Design review: a nanobody against a DRBM domain-containing protein from Pseudomonas

Target, a DRBM domain-containing protein (possibly one domain of a longer chain): MSLLLDRYYSHEIALEEGLTAYVHCDWINSEPGHVASEARIVVRQGDTENQIGRIKGPIQRDDANEQGTKIAEAWYAKQKGLTTE
Starting binder, a nanobody: EVQLVESGGGLVQPGGSLRLSCAASGRTSSIQGMAWFRQAPGQEREFVAGISRGGVIKLYADSVRGRFTNSRDNSKNTLYLQMNSLRAEDTAVYYCAALSTIGILKLYRPEALAYWGQGTLVTVSS

Predicted structure:
Amino acid sequence: MSLLLDRYYSHEIALEEGLTAYVHCDWINSEPGHVASEARIVVRQGDTENQIGRIKGPIQRDDANEQGTKIAEAWYAKQKGLTTE
Amino acid sequence: EVQLVESGGGLVQPGGSLRLSCAASGRTSSIQGMAWFRQAPGQEREFVAGISRGGVIKLYADSVRGRFTNSRDNSKNTLYLQMNSLRAEDTAVYYCAALSTIGILKLYRPEALAYWGQGTLVTVSS
Repeated sequence: MSLLLDRYYSHEIALEEGLTAYVHCDWINSEPGHVASEARIVVRQGDTENQIGRIKGPIQRDDANEQGTKIAEAWYAKQKGLTTE
Repeated sequence: EVQLVESGGGLVQPGGSLRLSCAASGRTSSIQGMAWFRQAPGQEREFVAGISRGGVIKLYADSVRGRFTNSRDNSKNTLYLQMNSLRAEDTAVYYCAALSTIGILKLYRPEALAYWGQGTLVTVSS
């Protein structure tokens, strides 16, 4: 997977200026764009990308995006020393 | 455009409880987080509580921590503020506000919030 050149994500979470998380879904062939066999949550800062989580499928796009948003927020809260609930 | 409508304010005795609601409508997909502010007469608006879009990050002013709890109902685009152990100094107009830009920590800053409700009055008095 080319992390630096892939701009097509199912969902983008802008955490702060210059720090964005993405939900990257591996779509099931019969359900492209709707059901993923897996989703990976990746944070991008400048030219650097790091995977911070994974969601095991099958999972609907909207559910993957919702769960991915929560994963990204939990990661961000840990980075900033914020309380989570 | 986003519209915010608060409800649930009223008169309550010290030590009592009250639950505020904030219903969001319109282009709610643009909301990155929501917050409660309050303003007493002659004072500036002060941050009370905030919540991220995913609901994972919850922020509280020190003056309300342990007494107030915010939460979201994902199915209704509604933000709640459960206020317990109320005190006279909690008397204020409470405002709901929404963040539509990048940066969840902007919830602390009223000047960074794009959308505001009309406010609901909470009076804590004997």

Residues of both chains were numbered sequentially as shown, not by an antibody scheme. DRBM domains are best known for binding double-stranded RNA. Everything below, structures and outcomes alike, was computed; nothing was measured in an assay.

The site on the target combined one face of a helix (Glu66 to Lys80), a neighbouring strand (Glu12 to Leu15, ending at Glu16), and loop residues Glu17 and Leu82 to Glu85. It was rich in acids, with greasy patches at Ala14, Leu15, Tyr76, Ala77 and Leu82, and two lysines, Lys70 and Lys80. In the starting model, the binder's CDR2 lay along the helix: Ser52 hydrogen-bonded to Glu73, as did the backbones of Gly54, Gly55 and Val56, while Ile57 sat against Glu73, Ala77 and Leu82. CDR3 reached the strand through Ile102, and Tyr76 and Leu82 through Ile104 and Leu105. This was the first working design.

One mutant carried tyrosine in place of Ser52 and isoleucine in place of Lys58, both in CDR2. Ser52 had hydrogen-bonded to the target's Glu73, and Lys58 had rested against its Glu85. According to the structural model, the two changes together sharply decreased binding to the target, so the working design stood. Neither new residue could be placed with confidence. The likely reason is that a bulky ring replaced a small polar group while a positive charge beside an acid was lost.

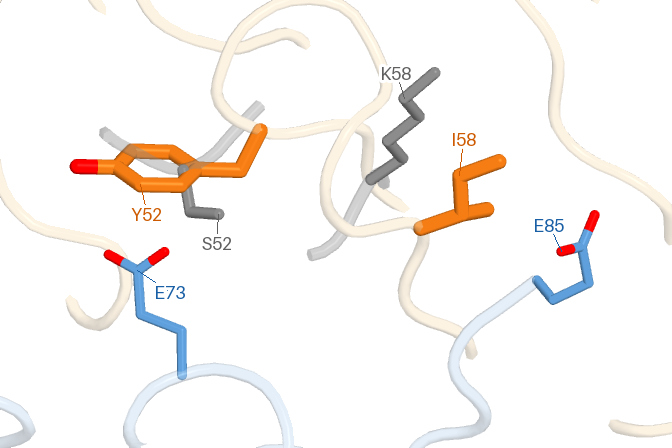
Tyrosine in place of Ser52 and isoleucine in place of Lys58 (old side chains gray, new ones orange), near target residues Glu73 and Glu85 (blue). Here and below, any dashes link polar atoms that lie close in one sampled model; the text counts only contacts that most of the models share.

Another mutant carried isoleucine in place of Arg53 in CDR2 and arginine in place of Thr101 in CDR3. Arg53 had only grazed the target's Glu73, and Thr101 had no lasting contact. In terms of predicted binding, the pair was a plain improvement over the working design, and both changes were carried forward. Ile53 touched Thr69 and Glu73 lightly, and Arg101 still held nothing steadily. Contacts this slight do not explain the gain, nor show which change brought it.

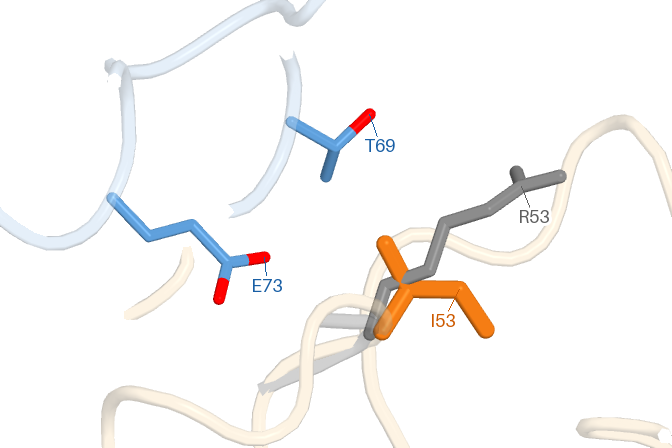
Isoleucine in place of Arg53, near target residues Thr69 and Glu73.

In CDR3, tyrosine then took the place of Ile102 and leucine the place of Gly103. Ile102 had lain against the target's Ala14 and Glu16; Gly103 had brushed Ala14, Leu15 and Glu16. If the binder underwent both changes, its complex with the target would be expected to form about as readily, and the working design was kept. Tyr102 covered Ala14, Glu16 and Glu17, and Leu103 sat on Leu15. The added greasy surface probably brought no net advantage beside so many acids.

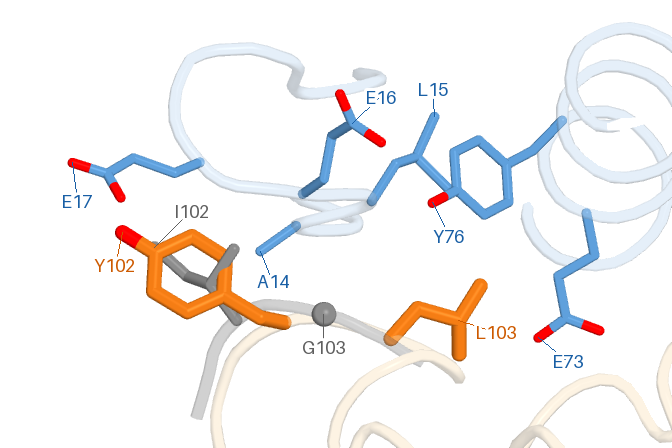
Tyrosine in place of Ile102 and leucine in place of Gly103, near target residues Ala14, Leu15, Glu16, Glu17, Glu73 and Tyr76.

The next mutant put arginine back in place of Ile53 and proline in place of Lys58. Ile53 had touched Thr69 and Glu73 lightly; Lys58 now formed a salt bridge with the target's Glu85. According to the structural model, this pair greatly decreased binding to the target, and neither change was kept. Arg53 merely grazed Glu73, Pro58 rested on Thr84 and Glu85, and the backbone hydrogen bond from Gly55 to Glu73 disappeared. Proline cannot replace lysine's charge, which may account for part of the loss.

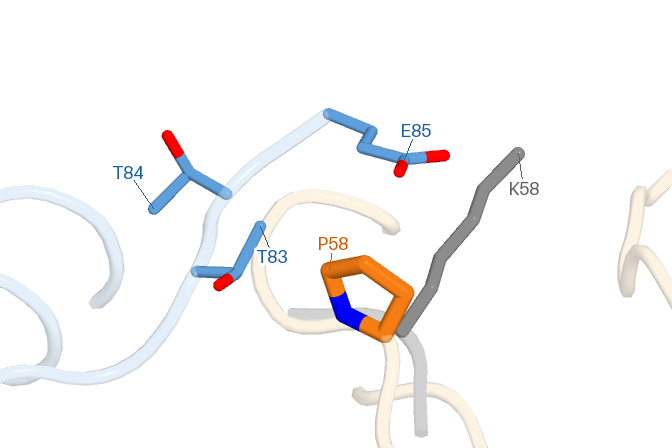
Proline in place of Lys58, near target residues Thr83, Thr84 and Glu85.

Isoleucine in place of Gln32, in CDR1, was paired with valine in place of Ser52. Gln32 had skimmed the target's Ala14, and Ser52 had hydrogen-bonded to Glu73. In terms of predicted binding, the mutant was a long step backward from the working design, which remained in use. Neither new side chain had a trustworthy position. Valine is close to serine in size but has no hydroxyl, so the missing polar group is a plausible cause, though the change at Gln32 clouds it.

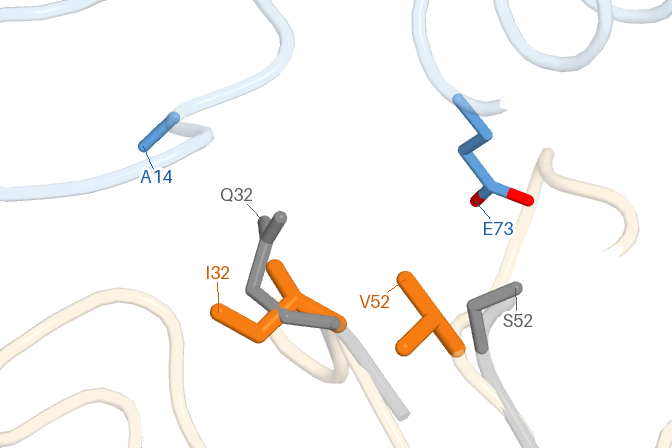
Valine in place of Ser52 and isoleucine in place of Gln32, laid onto the earlier design's pose, near target residues Ala14 and Glu73.

A single change followed: leucine in place of Ile102, which had lain against the target's Ala14 and Glu16. If the binder underwent this change, its complex with the target was predicted to form more readily, by a plain margin, and Leu102 was carried forward. Leu102 itself touched only Ala14, and lightly. Elsewhere, the Gln32 side chain hydrogen-bonded to the backbone of Ala14, and Arg101 formed a salt bridge with Glu12. The benefit may therefore have come through these neighbours, not through leucine's own contact.

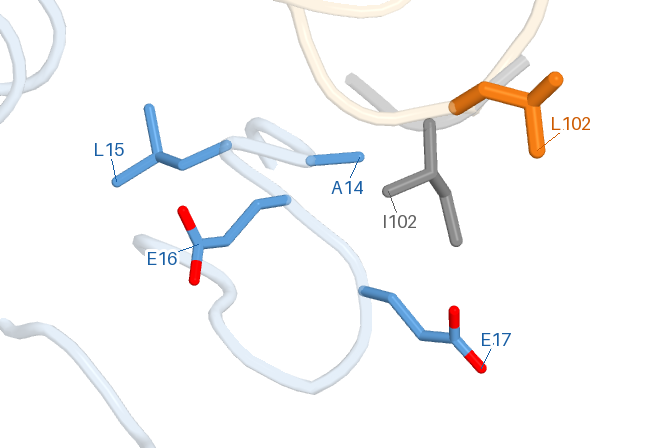
Leucine in place of Ile102, near target residues Ala14, Leu15, Glu16 and Glu17.

Glycine in place of Ser52 was also tried alone. Ser52 now both hydrogen-bonded to the target's Glu73 and lay against it. According to the structural model, the change drastically decreased binding to the target, and serine stayed. The glycine had no dependable placement. With nothing else altered, the loss belongs to this position, and the natural inference is that the serine side chain itself was needed.

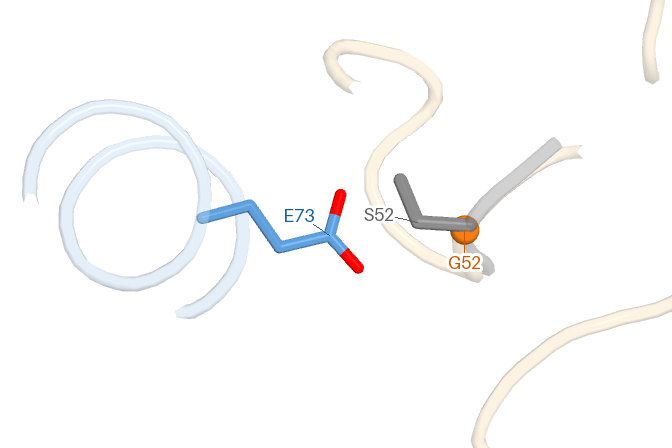
Glycine in place of Ser52, near target residue Glu73.

Aspartate in place of Gly54 was combined with asparagine in place of Gly103. Gly54 had offered a backbone hydrogen bond to the target's Glu73, and Gly103 had brushed Ala14, Leu15 and Glu16. In terms of predicted binding, the mutant fell far behind the working design, which was retained. No reliable arrangement emerged for either residue. Placing an acid next to Glu73 would be expected to cause repulsion, but the paired change prevents a firm attribution.

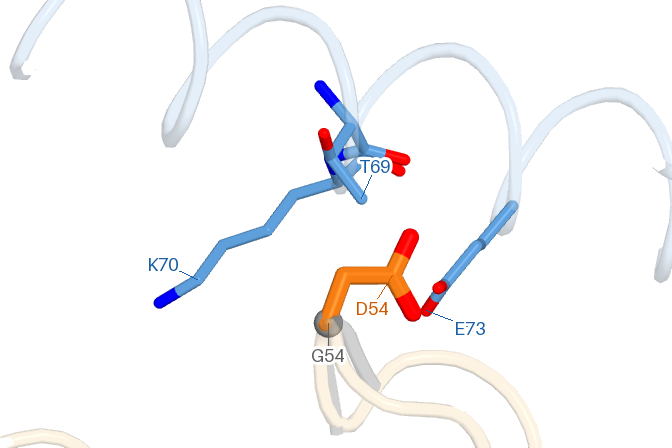
Aspartate in place of Gly54, laid onto the earlier design's pose, near target residues Thr69, Lys70 and Glu73.

Aspartate in place of Gly54 appeared again, this time with leucine in place of Ile104. Gly54 made the same backbone hydrogen bond to Glu73, and Ile104 shared a backbone-to-backbone hydrogen bond with the target's Leu15. If the binder underwent these changes, its complex with the target would be expected to form far less readily, so neither was adopted. Again the model gave no convincing position for the new residues. Since leucine is a mild substitute for isoleucine, the aspartate is the likelier culprit, though this is not proven.

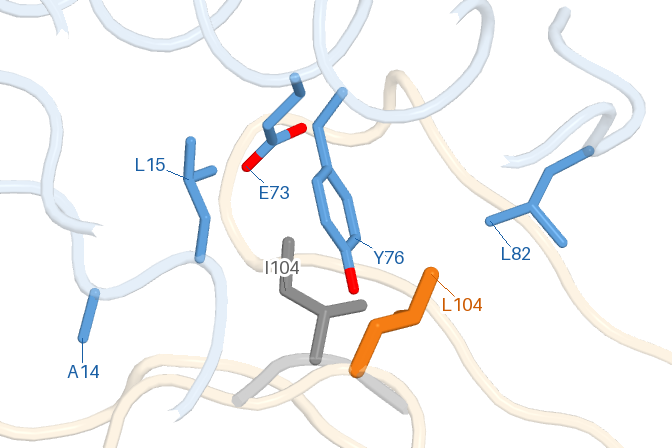
Leucine in place of Ile104, laid onto the earlier design's pose, near target residues Ala14, Leu15, Glu73, Tyr76 and Leu82.

Further along CDR3, aspartate replaced Lys106 and lysine replaced Ala114. Neither original residue had a steady contact with the target. According to the structural model, the pair left binding to the target about the same, and the working design was unchanged. The new residues made no steady contact either, though the salt bridge between Arg101 and Glu12 was lost. That loss seems to have cost little, which suggests the bridge was not essential.

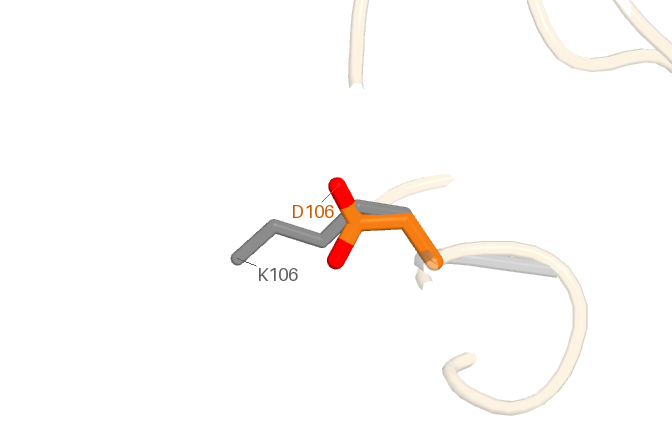
Aspartate in place of Lys106, with no target residue close enough to be drawn.

Asparagine in place of Ser52 came with tyrosine in place of Val56. Ser52 held Glu73 as before; Val56 lay against Lys70, Glu73, Ala74 and Thr84, with backbone hydrogen bonds to Glu73 and Glu85. In terms of predicted binding, this mutant was a severe step backward from the working design, and both changes were dropped. The contacts could not be modelled with confidence. Both new side chains are larger than the old, so crowding against the helix is a reasonable guess.

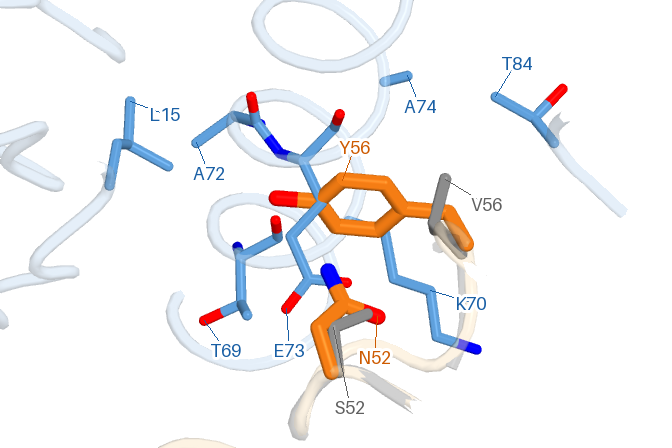
Tyrosine in place of Val56 and asparagine in place of Ser52, laid onto the earlier design's pose, near target residues Leu15, Thr69, Lys70, Ala72, Glu73, Ala74 and Thr84.

Lysine in place of Ile53 was joined by tyrosine in place of Leu102. Ile53 had touched Thr69 and Glu73 lightly, and Leu102 had grazed Ala14. If the binder underwent both changes, its complex with the target was predicted to form less readily, and the working design continued. Several contacts were actually gained: Lys53's backbone hydrogen-bonded to Glu73, Tyr102 covered Ala14, Glu16 and Glu17, the binder's Arg65 bridged to Glu85, and Leu105 met Lys80. Against that, Gln32 lost its hydrogen bond to Ala14, and Ile57 lost Glu73 and Leu82. Those losses may have outweighed the gains.

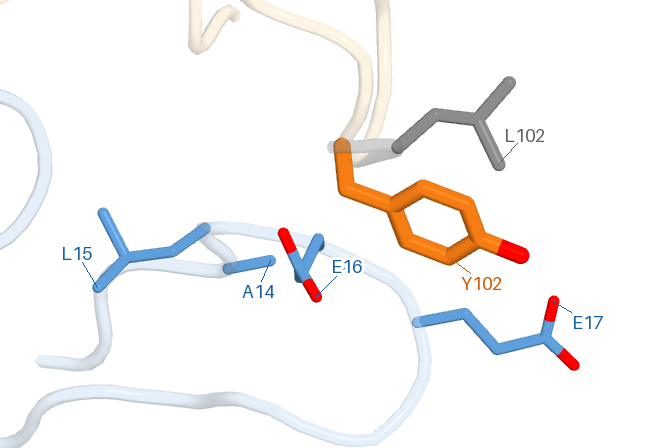
Tyrosine in place of Leu102, near target residues Ala14, Leu15, Glu16 and Glu17.

Alanine in place of Gly54 was paired with valine in place of Ile104. Gly54 had its backbone hydrogen bond to Glu73, and Ile104 its backbone pairing with Leu15. According to the structural model, these small changes strongly decreased binding to the target, and the working design held. Ala54 kept the hydrogen bond and added contact with Thr69 and Lys70, while Val104 moved onto Tyr76. However, Gly55 lost its hydrogen bond to Glu73, and Gln32 lost its bond to Ala14. Even a methyl group at position 54 may take up room the loop needs.

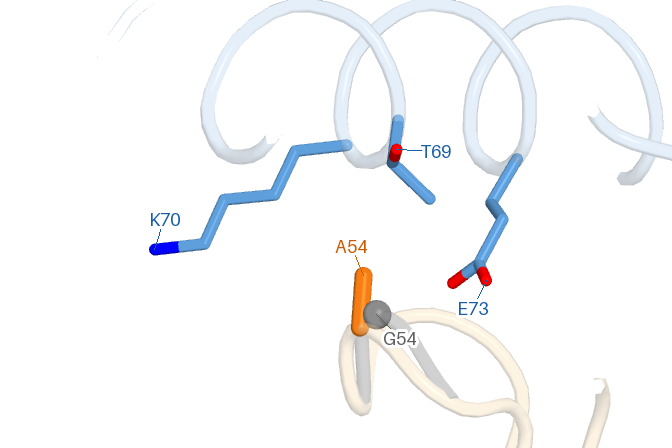
Alanine in place of Gly54, near target residues Thr69, Lys70 and Glu73.

Asparagine in place of Ser52 returned, now with methionine in place of Ile57. Ser52 engaged Glu73, and Ile57 lay against Glu73, Ala77 and Leu82. In terms of predicted binding, the mutant was a major setback from the working design, and neither change was taken up. Neither residue could be located reliably. Asparagine is polar like serine but bulkier, so polarity alone may not suffice at position 52.

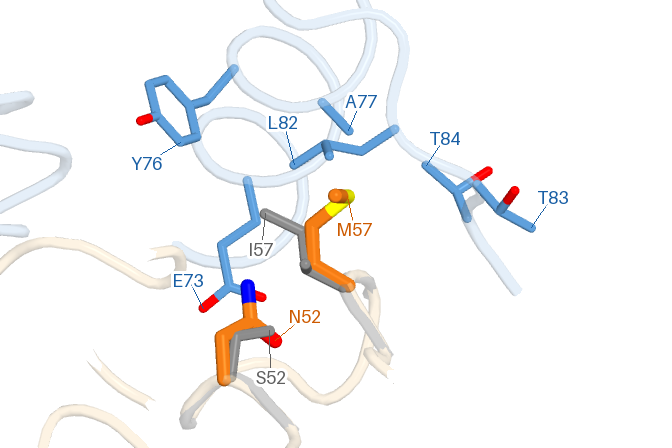
Methionine in place of Ile57 and asparagine in place of Ser52, laid onto the earlier design's pose, near target residues Glu73, Tyr76, Ala77, Leu82, Thr83 and Thr84.

Alanine in place of Leu113, near the end of CDR3, was a lone change at a residue with no steady target contact. If the binder underwent it, its complex with the target would be expected to form less readily, and Leu113 was kept. Ala113 did not touch the target either, but Ser52 no longer lay against Glu73, and Ile57 left Glu73 and Leu82. The smaller side chain may have weakened support within the binder itself.

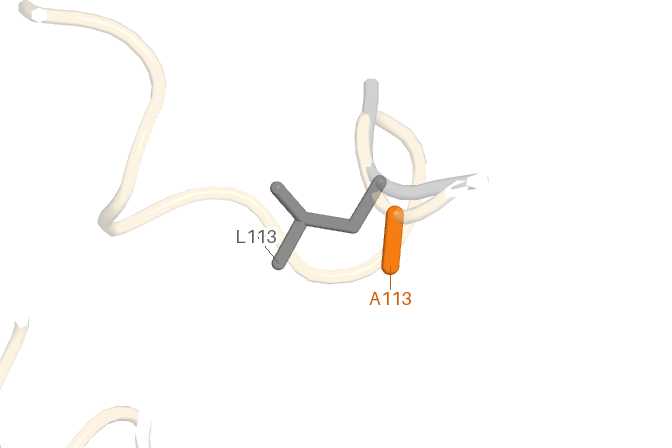
Alanine in place of Leu113, with no target residue close enough to be drawn.

Glutamine in place of Gly54 was combined with lysine in place of Gly103. The first glycine supplied its backbone hydrogen bond to Glu73; the second brushed Ala14, Leu15 and Glu16. According to the structural model, the pair severely decreased binding to the target, leaving the working design in place. Neither residue had a believable pose. Glutamine carries no charge, so its bulk is the more plausible problem at position 54.

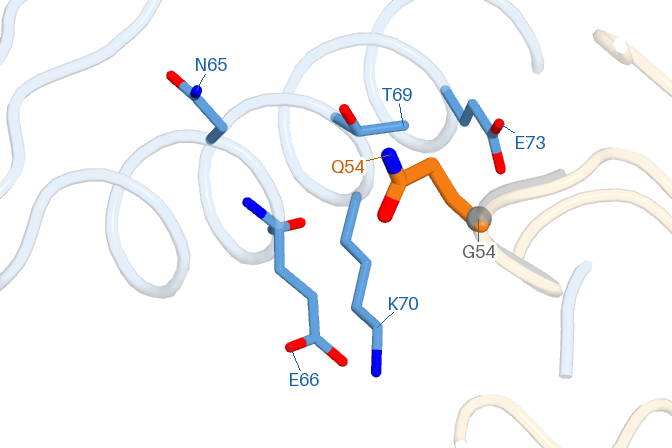
Glutamine in place of Gly54, laid onto the earlier design's pose, near target residues Asn65, Glu66, Thr69, Lys70 and Glu73.

In the middle of CDR3, lysine replaced Leu107 and leucine replaced Tyr108. Neither original residue had a steady contact with the target. In terms of predicted binding, the mutant was a plain improvement over the working design, and both changes were carried forward. The new residues also stayed clear of the target. Elsewhere, Ile53's backbone hydrogen-bonded to Glu73, Arg101 lay against Glu16, and Leu102 paired with Ala14 through its backbone, while Val56 lost Thr84 and Ile57 lost Glu73 and Leu82. The effect was probably indirect, and the two changes cannot be separated.

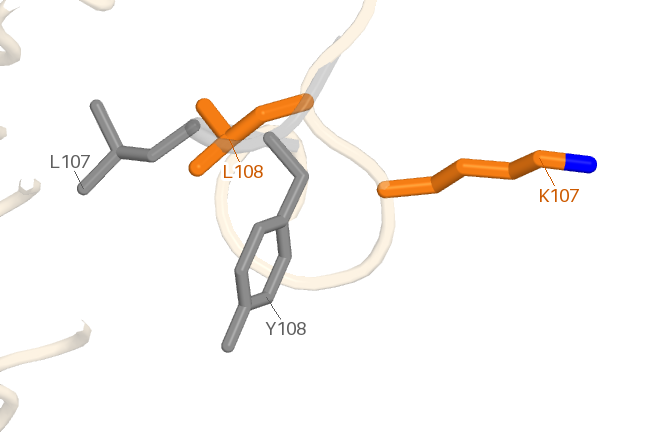
Lysine in place of Leu107 and leucine in place of Tyr108, with the old binder laid onto the new pose and no target residue close enough to be drawn.

Proline in place of Ser52 was tested with isoleucine in place of Leu59. Ser52 hydrogen-bonded to Glu73 and lay against it; Leu59 grazed Thr83. If the binder underwent these changes, its complex with the target was predicted to form far less readily, and both were rejected. Pro52 still rested on Glu73, but without the hydrogen bond, and Ile59 only brushed Leu82. Lys106, which had bridged to Glu16 in the working design, also let go. Proline's lack of a hydroxyl fits the loss.

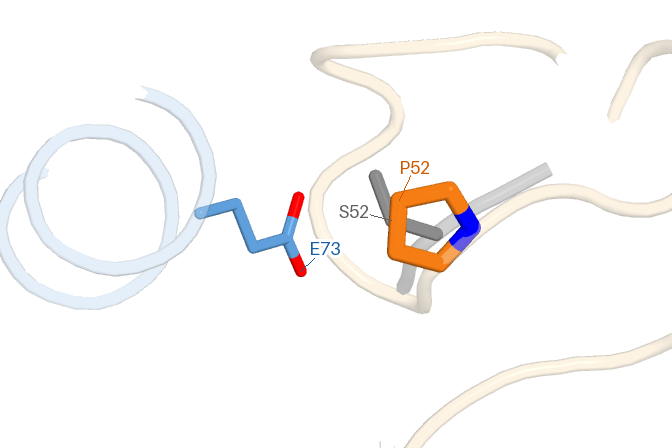
Proline in place of Ser52, near target residue Glu73.

The overall best was therefore the working design with Ile53, Arg101, Leu102, Lys107 and Leu108, predicted to bind far better than the starting nanobody: EVQLVESGGGLVQPGGSLRLSCAASGRTSSIQGMAWFRQAPGQEREFVAGISIGGVIKLYADSVRGRFTNSRDNSKNTLYLQMNSLRAEDTAVYYCAALSRLGILKKLRPEALAYWGQGTLVTVSS

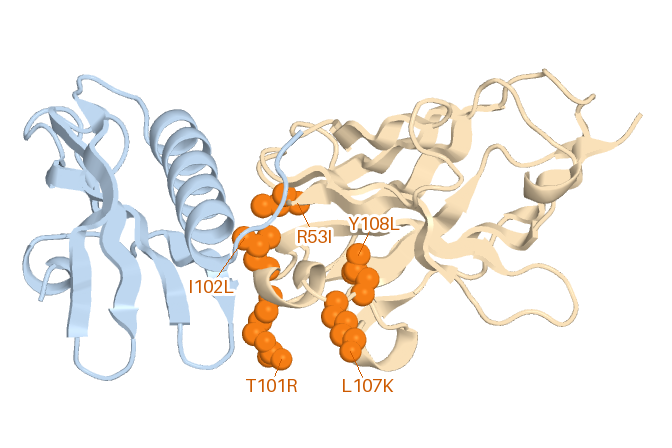
The whole final complex, with the target in pale blue, the binder in pale orange, and the side chains that differ from the start as orange spheres.

For the next binder, the predictions favor building around the target's Glu73. Ser52 should stay: every replacement tried was far worse, and glycine showed it alone. A small side chain with a hydroxyl appears to be what fits. Gly54 should probably stay bare, since aspartate, alanine and glutamine all failed there, though always beside a second change. The backbones of Gly54, Gly55 and Val56 all hydrogen-bond to Glu73, so changes that disturb this loop are risky. At position 53, isoleucine appeared in the better designs, while arginine and lysine came with losses, again in pairs. Lys58 is best left as a positive charge near Glu85, with the same caution.

Along the strand, leucine at position 102 is the best supported choice, having helped on its own; tyrosine brought more contact but no gain. Gln32 is worth keeping for its hydrogen bond to the backbone of Ala14. Arg101 and Lys106 suit the acids there, and in the final model Lys106 bridges to Glu16, although aspartate at 106 did no harm when tested earlier, before that bridge was seen. Finally, residues that never touch the target still matter: Leu113 should keep its bulk, and Lys107 with Leu108 is favored as a pair. What to avoid is bulk or lost polarity at position 52, any side chain at 54, and judging a change by its number of contacts alone.